The binder covered a patch of a Streptomyces STAS domain-containing protein where acidic loops, an exposed phenylalanine and a short polar stretch adjoin a helix bearing an arginine and valines. The structures were computational predictions, and every outcome was calculated from the modelled interface rather than measured.

Target sequence: MPPSYEPLHVEIVSLRDHVLVRVRGELDCDTGPDLFATLAPLAHHRVELDFSQVHFMDSTGLNILRSQRRASRQAGGDLCLRLYTPPVRRVLDVTRTFDYLTAPCDA

Starting binder, the first baseline: MKLVKAIFDAIEEILDKYPNLSQDTLIILMALLNIALPLIRKSKDGKDEVKKAMKRFYKIKRRLKKRYFEAVYRDYEKNGTYPFPN

Backbone model:
Amino acid sequence: MPPSYEPLHVEIVSLRDHVLVRVRGELDCDTGPDLFATLAPLAHHRVELDFSQVHFMDSTGLNILRSQRRASRQAGGDLCLRLYTPPVRRVLDVTRTFDYLTAPCDA
Amino acid sequence: MKLVKAIFDAIEEILDKYPNLSQDTLIILMALLNIALPLIRKSKDGKDEVKKAMKRFYKIKRRLKKRYFEAVYRDYEKNGTYPFPN
Repeated sequence: MPPSYEPLHVEIVSLRDHVLVRVRGELDCDTGPDLFATLAPLAHHRVELDFSQVHFMDSTGLNILRSQRRASRQAGGDLCLRLYTPPVRRVLDVTRTFDYLTAPCDA
Repeated sequence: MKLVKAIFDAIEEILDKYPNLSQDTLIILMALLNIALPLIRKSKDGKDEVKKAMKRFYKIKRRLKKRYFEAVYRDYEKNGTYPFPN
């Protein structure tokens, strides 16, 4: 049995030009598969992520975001991180991925 | 599993030796720990060895996460910035 972790909650909001995905909770190796399962079917869409209620993210979460942005661009969509918290920002800064992940969807 | 053991040993040695690691260092150590996870899952070792490695993985993960939140709160005391903006 894996140890205790905070559950991840994901809400999908379809808008005219894009999909907004709101995420709440902690993003790590235990919860990452739930986020991946949500994002993978959206690869053809323009997806904007709202991480304003994500207060913990590690490299597993980061890798999911990077991989999904790449996969989405290959599939004709895109994905970007629009809102985030200071802890999430810190992970992006340490790993030098802030510009890549927060650049707006357009490409 | 030699690389997995080396990762676990290095992280625990660093945690034992340095009680007040920065947030940035702890983020890096957690990233290093996460490299071990696919190595354990791809291992061809017996189920008992895989189970033992997974138990050690989560023990170290818990220890790193505790130290990480301690570092976050130390930075809050200095700067007044809450880790949970809502």

The binder's second helix ran across this patch, with Q23, D24 and I27 at the target's R90 helix and N34 hydrogen-bonded to the target's D58, S59 and T60. Its third helix faced the target's E26 to D30 loop and F56, and its C-terminal loop reached the target's H55. All replacements were made in the binder.

## Position 84

Replacing F with Y at position 84 left predicted binding about the same. This tail residue traded the target's H55 for P86 and P87, whose rings can also accommodate an aromatic face, while the binder's D75 lost its salt bridge to the target's R90. The baseline was kept.

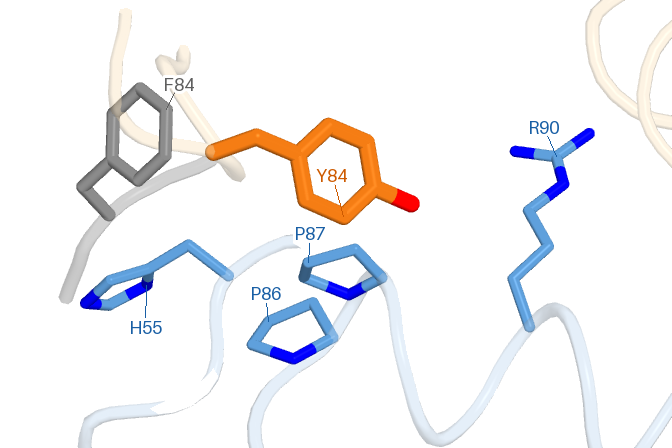
F to Y at position 84 near the target's H55, P86, P87 and R90, with the old side chain gray, the new one orange and target residues blue. In every panel, a dashed line is a polar contact in that particular model; the text follows the consensus of the predictions, so the two can differ.

## Methionine at position 23

The design with Q to M at position 23 ranked worse. Methionine lay against the target's R90 as glutamine had, and the binder's D75 again lost its bridge to that arginine. A polar amide may suit this charged neighbour better than a thioether does.

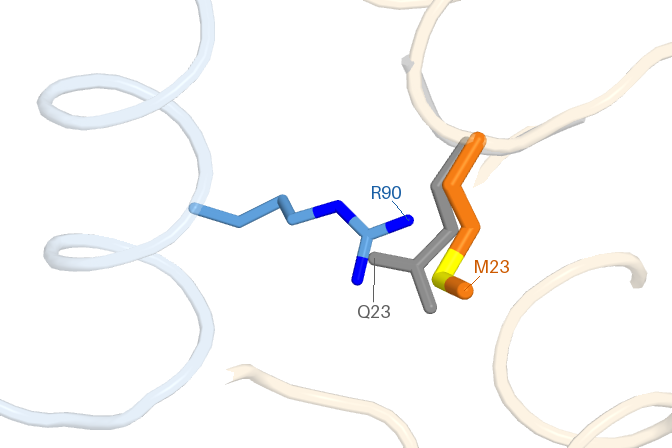
Q to M at position 23 beside the target's R90.

## Position 61

Changing K to F at position 61 was predicted to weaken binding. From the third helix, the lysine had formed salt bridges with the target's D28 and D30, whereas the ring merely rested against D28 and C29. The binder's K65 picked up D28 and its F84 reached the target's P87, but its L37, Y58 and D75 all lost contacts. Leaving acidic groups beside a wholly nonpolar ring probably contributed.

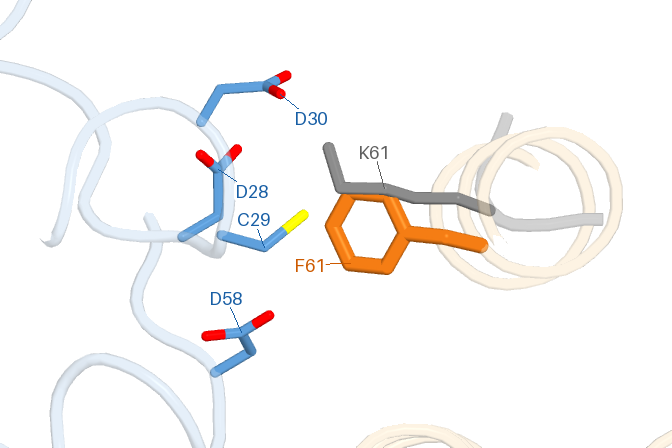
K to F at position 61 with the target's D28, C29, D30 and D58.

## Positions 13, 30, 51 and 84

This design combined E to K at position 13, M to L at position 30, K to R at position 51 and F to Y at position 84, and was predicted to bind better. Positions 13 and 51 had no lasting contact with the target before or after, and the binder's Y84 only grazed the target's H55. Leucine 30 kept methionine's place against the target's F56, offering a less flexible hydrophobic partner, but no single replacement could be credited. All four were carried into the new baseline.

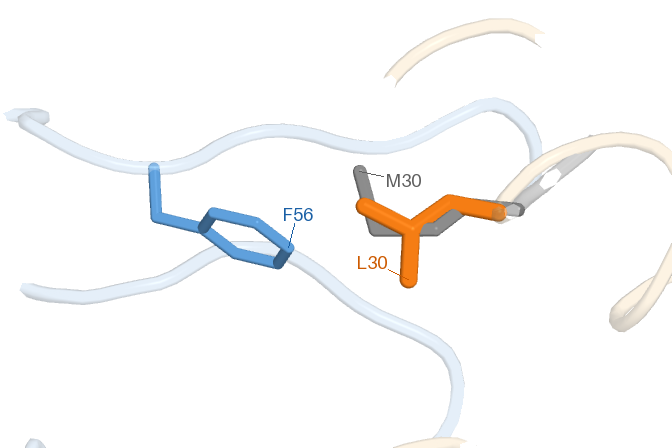
M to L at position 30 next to the target's F56.

## Position 58

Y to R at position 58 was predicted to diminish binding. The tyrosine, in the third helix, had touched the target's M1, P2 and D30 and hydrogen-bonded to D30. Despite its complementary charge, arginine found no steady partner in this model, and the binder's Y82 also slipped off the target's P87.

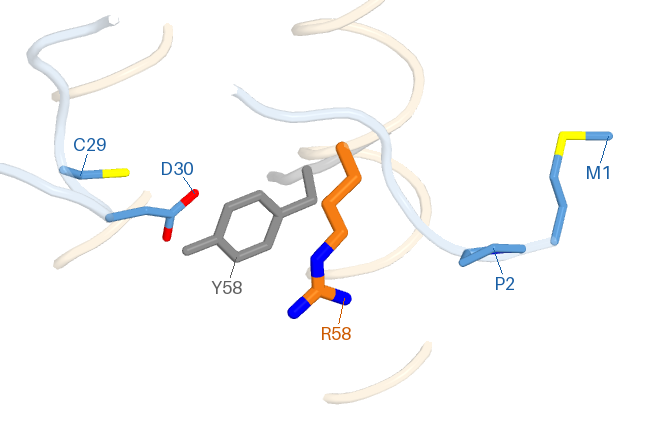
Y to R at position 58 with the target's M1, P2, C29 and D30.

## Position 34

With N to E at position 34, the design was expected to be a much weaker binder. Glutamate still hydrogen-bonded to the target's S59 and T60, but it lost asparagine's bond to the target's D58 and brought a like charge close to it. An amide can donate a hydrogen bond to aspartate and a carboxylate cannot, which, together with the repulsion, probably explains the drop.

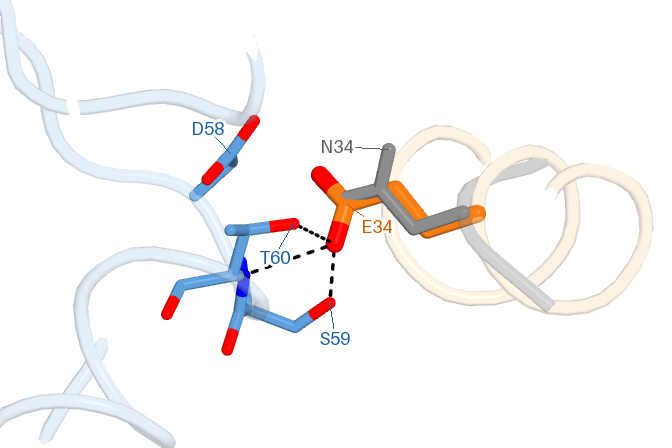
N to E at position 34 facing the target's D58, S59 and T60.

## Position 24

D to W at position 24 ranked far worse. The aspartate, early in the second helix, had formed a salt bridge with the target's R90 and leaned on V94. With tryptophan the binder could not be placed reliably, so its new contacts were unknown. Lost charge pairing and added bulk were both plausible causes.

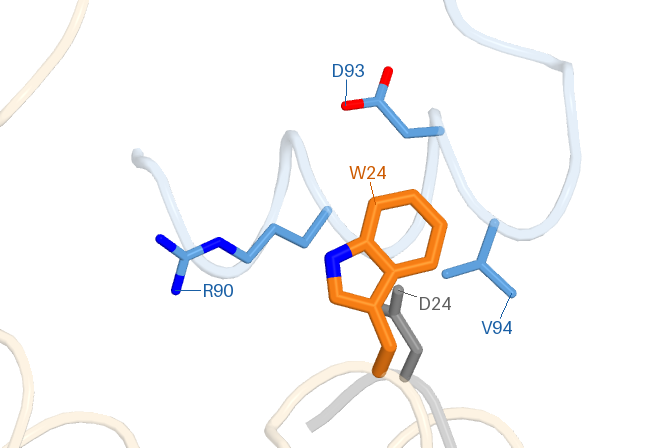
D to W at position 24 near the target's R90, D93 and V94.

## Positions 57, 65, 82 and 84

Together, F to H at position 57, K to F at position 65, Y to F at position 82 and Y to I at position 84 were predicted to weaken binding severely. In the baseline, the binder's F57 had met the target's C29, and its K65 had paired with E26 while lying against F56. Its Y82 had hydrogen-bonded to the target's H55 and covered T85 to P87, with Y84 contributing little. The variant had no dependable docking position. Losing the charge and the hydroxyl may have mattered, but the effects could not be separated.

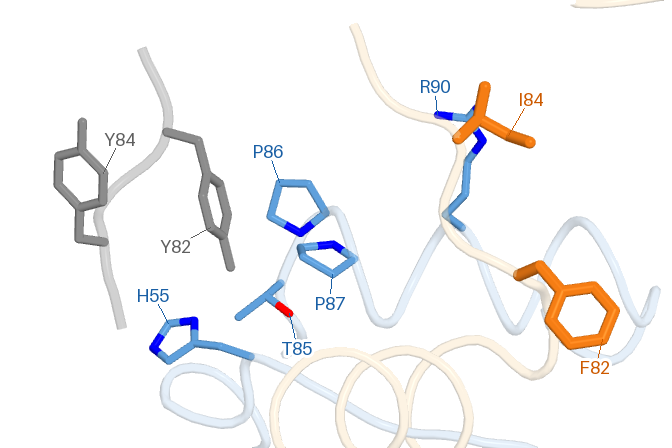
Y to F at position 82 and Y to I at position 84, laid onto the earlier design's pose, near the target's H55, T85, P86, P87 and R90.

## Glutamate at position 23

Q to E at position 23 was predicted to bind worse. Glutamate kept glutamine's contact with the target's R90 and added a salt bridge, so the contacts did not explain the result. As with methionine, the neutral amide was preferred, perhaps because the binder's D24 already supplied a countercharge.

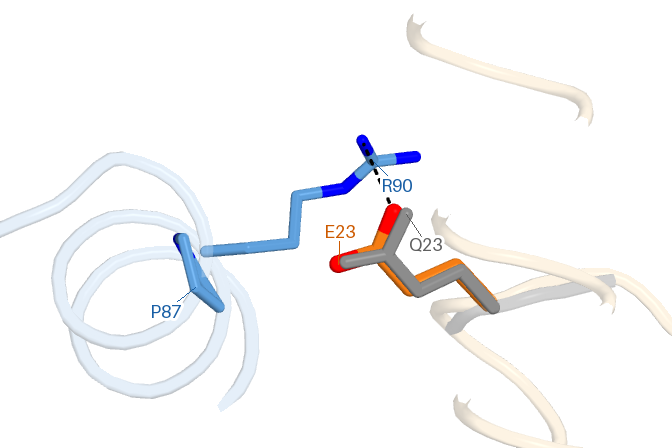
Q to E at position 23 with the target's P87 and R90.

## Positions 61, 68, 82 and 86

The combination of K to Y at position 61, Y to V at position 68, Y to Q at position 82 and N to R at position 86 ranked about level with the baseline, which stayed. Tyrosine 61 gave up lysine's salt bridges but lay against the target's D28 and C29 and hydrogen-bonded to D58, something phenylalanine could not do. The binder's K65 gained a bridge to the target's D28, while its L37 left C29. Valine 68 still reached the target's F56, and neither Q82 nor R86 in the binder's tail engaged the target. In this setting, K61 and Y82 were evidently replaceable.

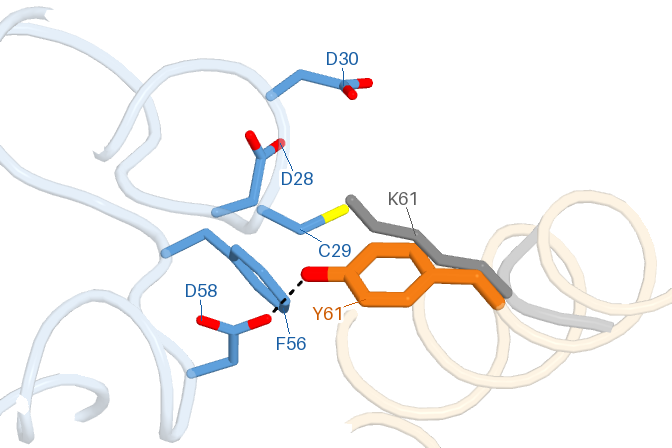
K to Y at position 61 among the target's D28, C29, D30, F56 and D58.

## Positions 30, 37, 65 and 82

L to G at position 30, L to I at position 37, K to A at position 65 and Y to I at position 82 gave a design that ranked far worse. The old side chains had contacted the target's F56, C29, E26 and the H55 and P87 region, and without them the placement became uncertain. Glycine and alanine both withdrew cover from the target's F56, and glycine tends to destabilize helices, though neither was tested alone.

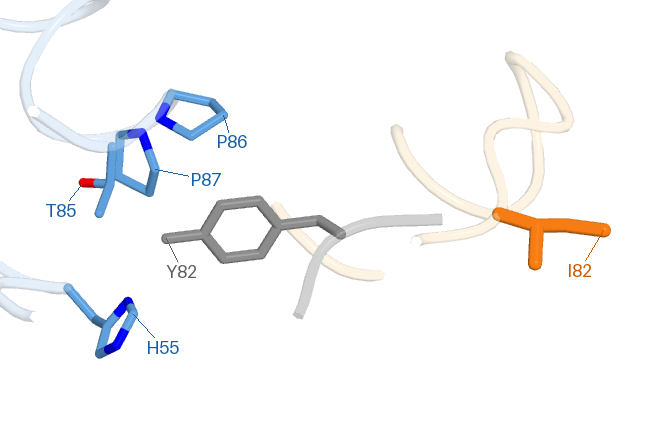
Y to I at position 82, laid onto the earlier design's pose, with the target's H55, T85, P86 and P87.

## Positions 42, 58, 82 and 86

A design carrying K to A at position 42, Y to R at position 58, Y to W at position 82 and N to Q at position 86 was expected to be a weaker binder. This time arginine 58 did form a salt bridge with the target's D30, but tryptophan 82 kept none of tyrosine's hold on the target's H55 and prolines. Positions 42 and 86 had little or no contact either way. The loss could not be pinned on one replacement.

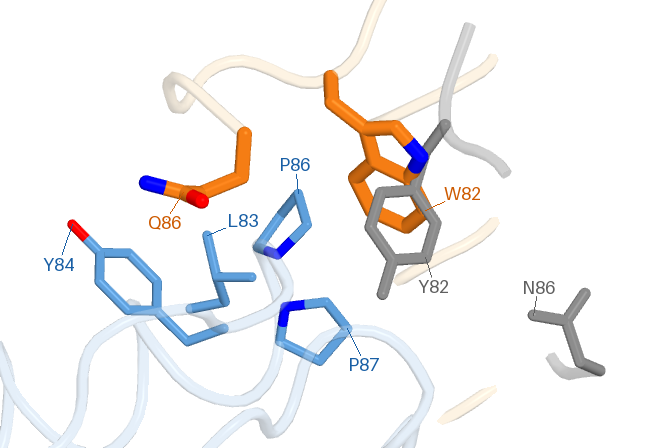
Y to W at position 82 and N to Q at position 86, with the old binder laid onto the new pose, near the target's L83, Y84, P86 and P87.

## Position 38

P to D at position 38 was predicted to boost binding. Neither residue made steady contact with the target, and the only gain was the binder's Y84 settling against the target's H55. Proline lacks a backbone NH and disrupts helices, so removing it may have steadied the second helix, which carries N34 and L37. This design became the baseline.

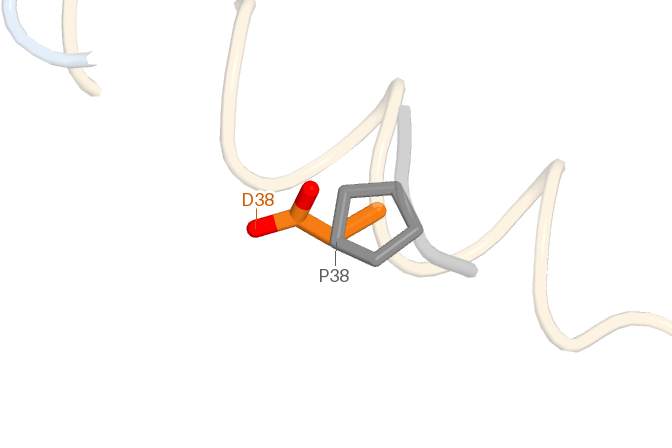
P to D at position 38, with no target residue close enough to be drawn.

## Position 72

Predicted binding was essentially unchanged by V to I at position 72. The longer side chain, in the third helix, made fuller contact with the target's P87, which valine had only brushed. That added contact apparently counted for little, and it was not carried forward.

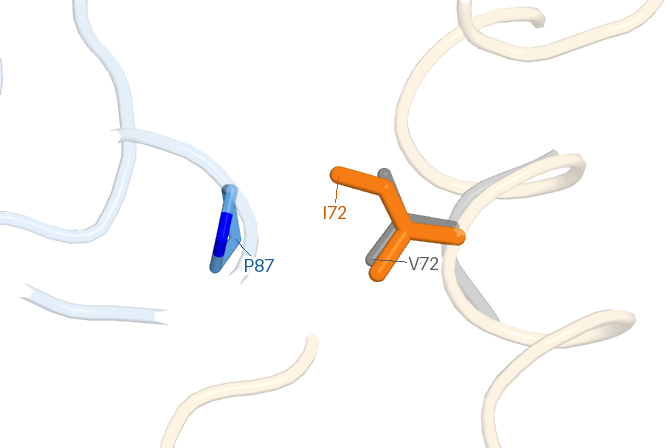
V to I at position 72 beside the target's P87.

## Positions 23, 41, 69 and 86

Q to N at position 23, R to Q at position 41, F to S at position 69 and N to D at position 86 were together predicted to diminish binding sharply. Serine 69 lost phenylalanine's contacts with the target's P3 and F56, and glutamine 41 lost a faint one with C29. Asparagine 23 stayed against the target's R90, and position 86 remained free. The binder shifted, its Y68 reaching the target's P87 and its K65 reaching D28 as its Y84 left H55. Uncovering the target's F56 was a plausible but unisolated cause.

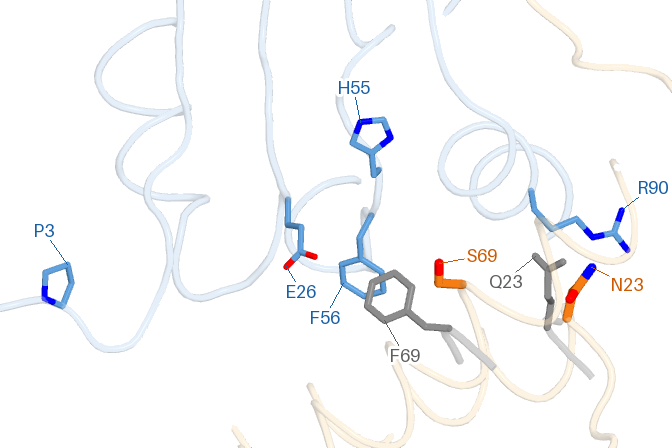
F to S at position 69 and Q to N at position 23 with the target's P3, E26, H55, F56 and R90.

## Position 27

The design with I to L at position 27 was predicted to bind much worse. Isoleucine had fitted against the target's R90, V91 and V94, whereas leucine missed V94. The binder moved, and its Y84 came away from the target's H55. Since these side chains are isomers, the site appeared to select for shape as well as hydrophobicity.

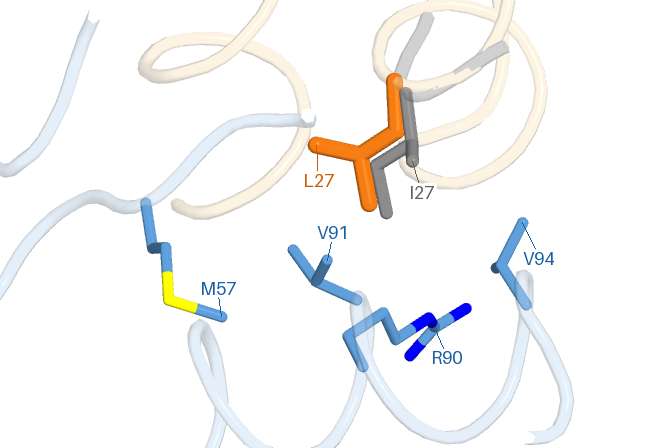
I to L at position 27 with the target's M57, R90, V91 and V94.

## Position 58 revisited

On the baseline containing D38, Y to R at position 58 made little difference to predicted binding and was not adopted. Arginine exchanged tyrosine's hydrogen bond to the target's D30 for a salt bridge, and the binder's P83 met the target's P86. Here the tyrosine had no contact with the target's M1 or P2, so there may have been less to lose than before.

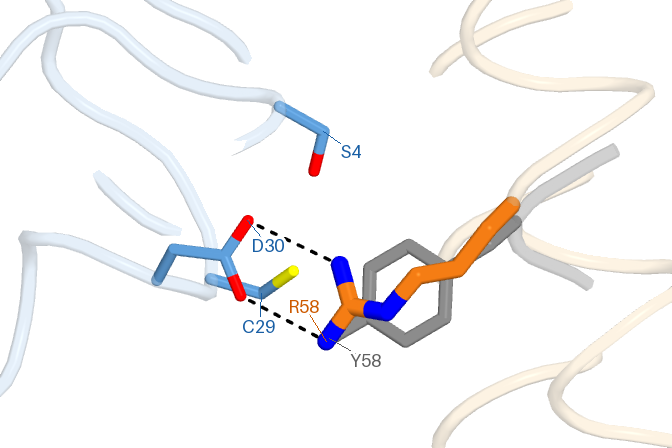
Y to R at position 58 near the target's S4, C29 and D30.

## What the target wants

The best design ranked better than the start and had a confidently predicted interface. It carried E to K at position 13, M to L at position 30, P to D at position 38, K to R at position 51 and F to Y at position 84.

Final sequence: MKLVKAIFDAIEKILDKYPNLSQDTLIILLALLNIALDLIRKSKDGKDEVRKAMKRFYKIKRRLKKRYFEAVYRDYEKNGTYPYPN

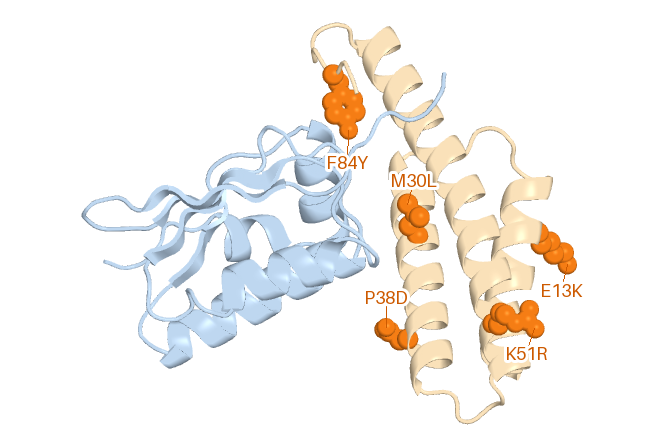
The final complex, with the target pale blue, the binder pale orange and side chains that differ from the start as orange spheres.

The predictions favored a second helix with isoleucine at position 27 against the target's V91 and V94, aspartate at 24 paired with R90, glutamine at 23, and asparagine at 34 bonding to the target's D58, S59 and T60. Aspartate was preferred to proline at 38.

They also favored hydrophobic cover for the target's F56 from the binder's L30, Y68, F69 and the stem of K65, and for C29 from L37 and F57, although the evidence came from combined replacements. The target's acidic E26, D28 and D30 suited positive or hydrogen-bonding partners, supplied by the binder's K65, K61 and Y58. The binder's tail tyrosines met the target's H55 but seemed less essential.

The predictions argued against an acid at position 34, tryptophan at 24, leucine at 27, methionine or glutamate at 23, and phenylalanine at 61. Every design that took the lysine from position 65 or the ring from 69 ranked far worse, and a new salt bridge alone did not ensure a better rank.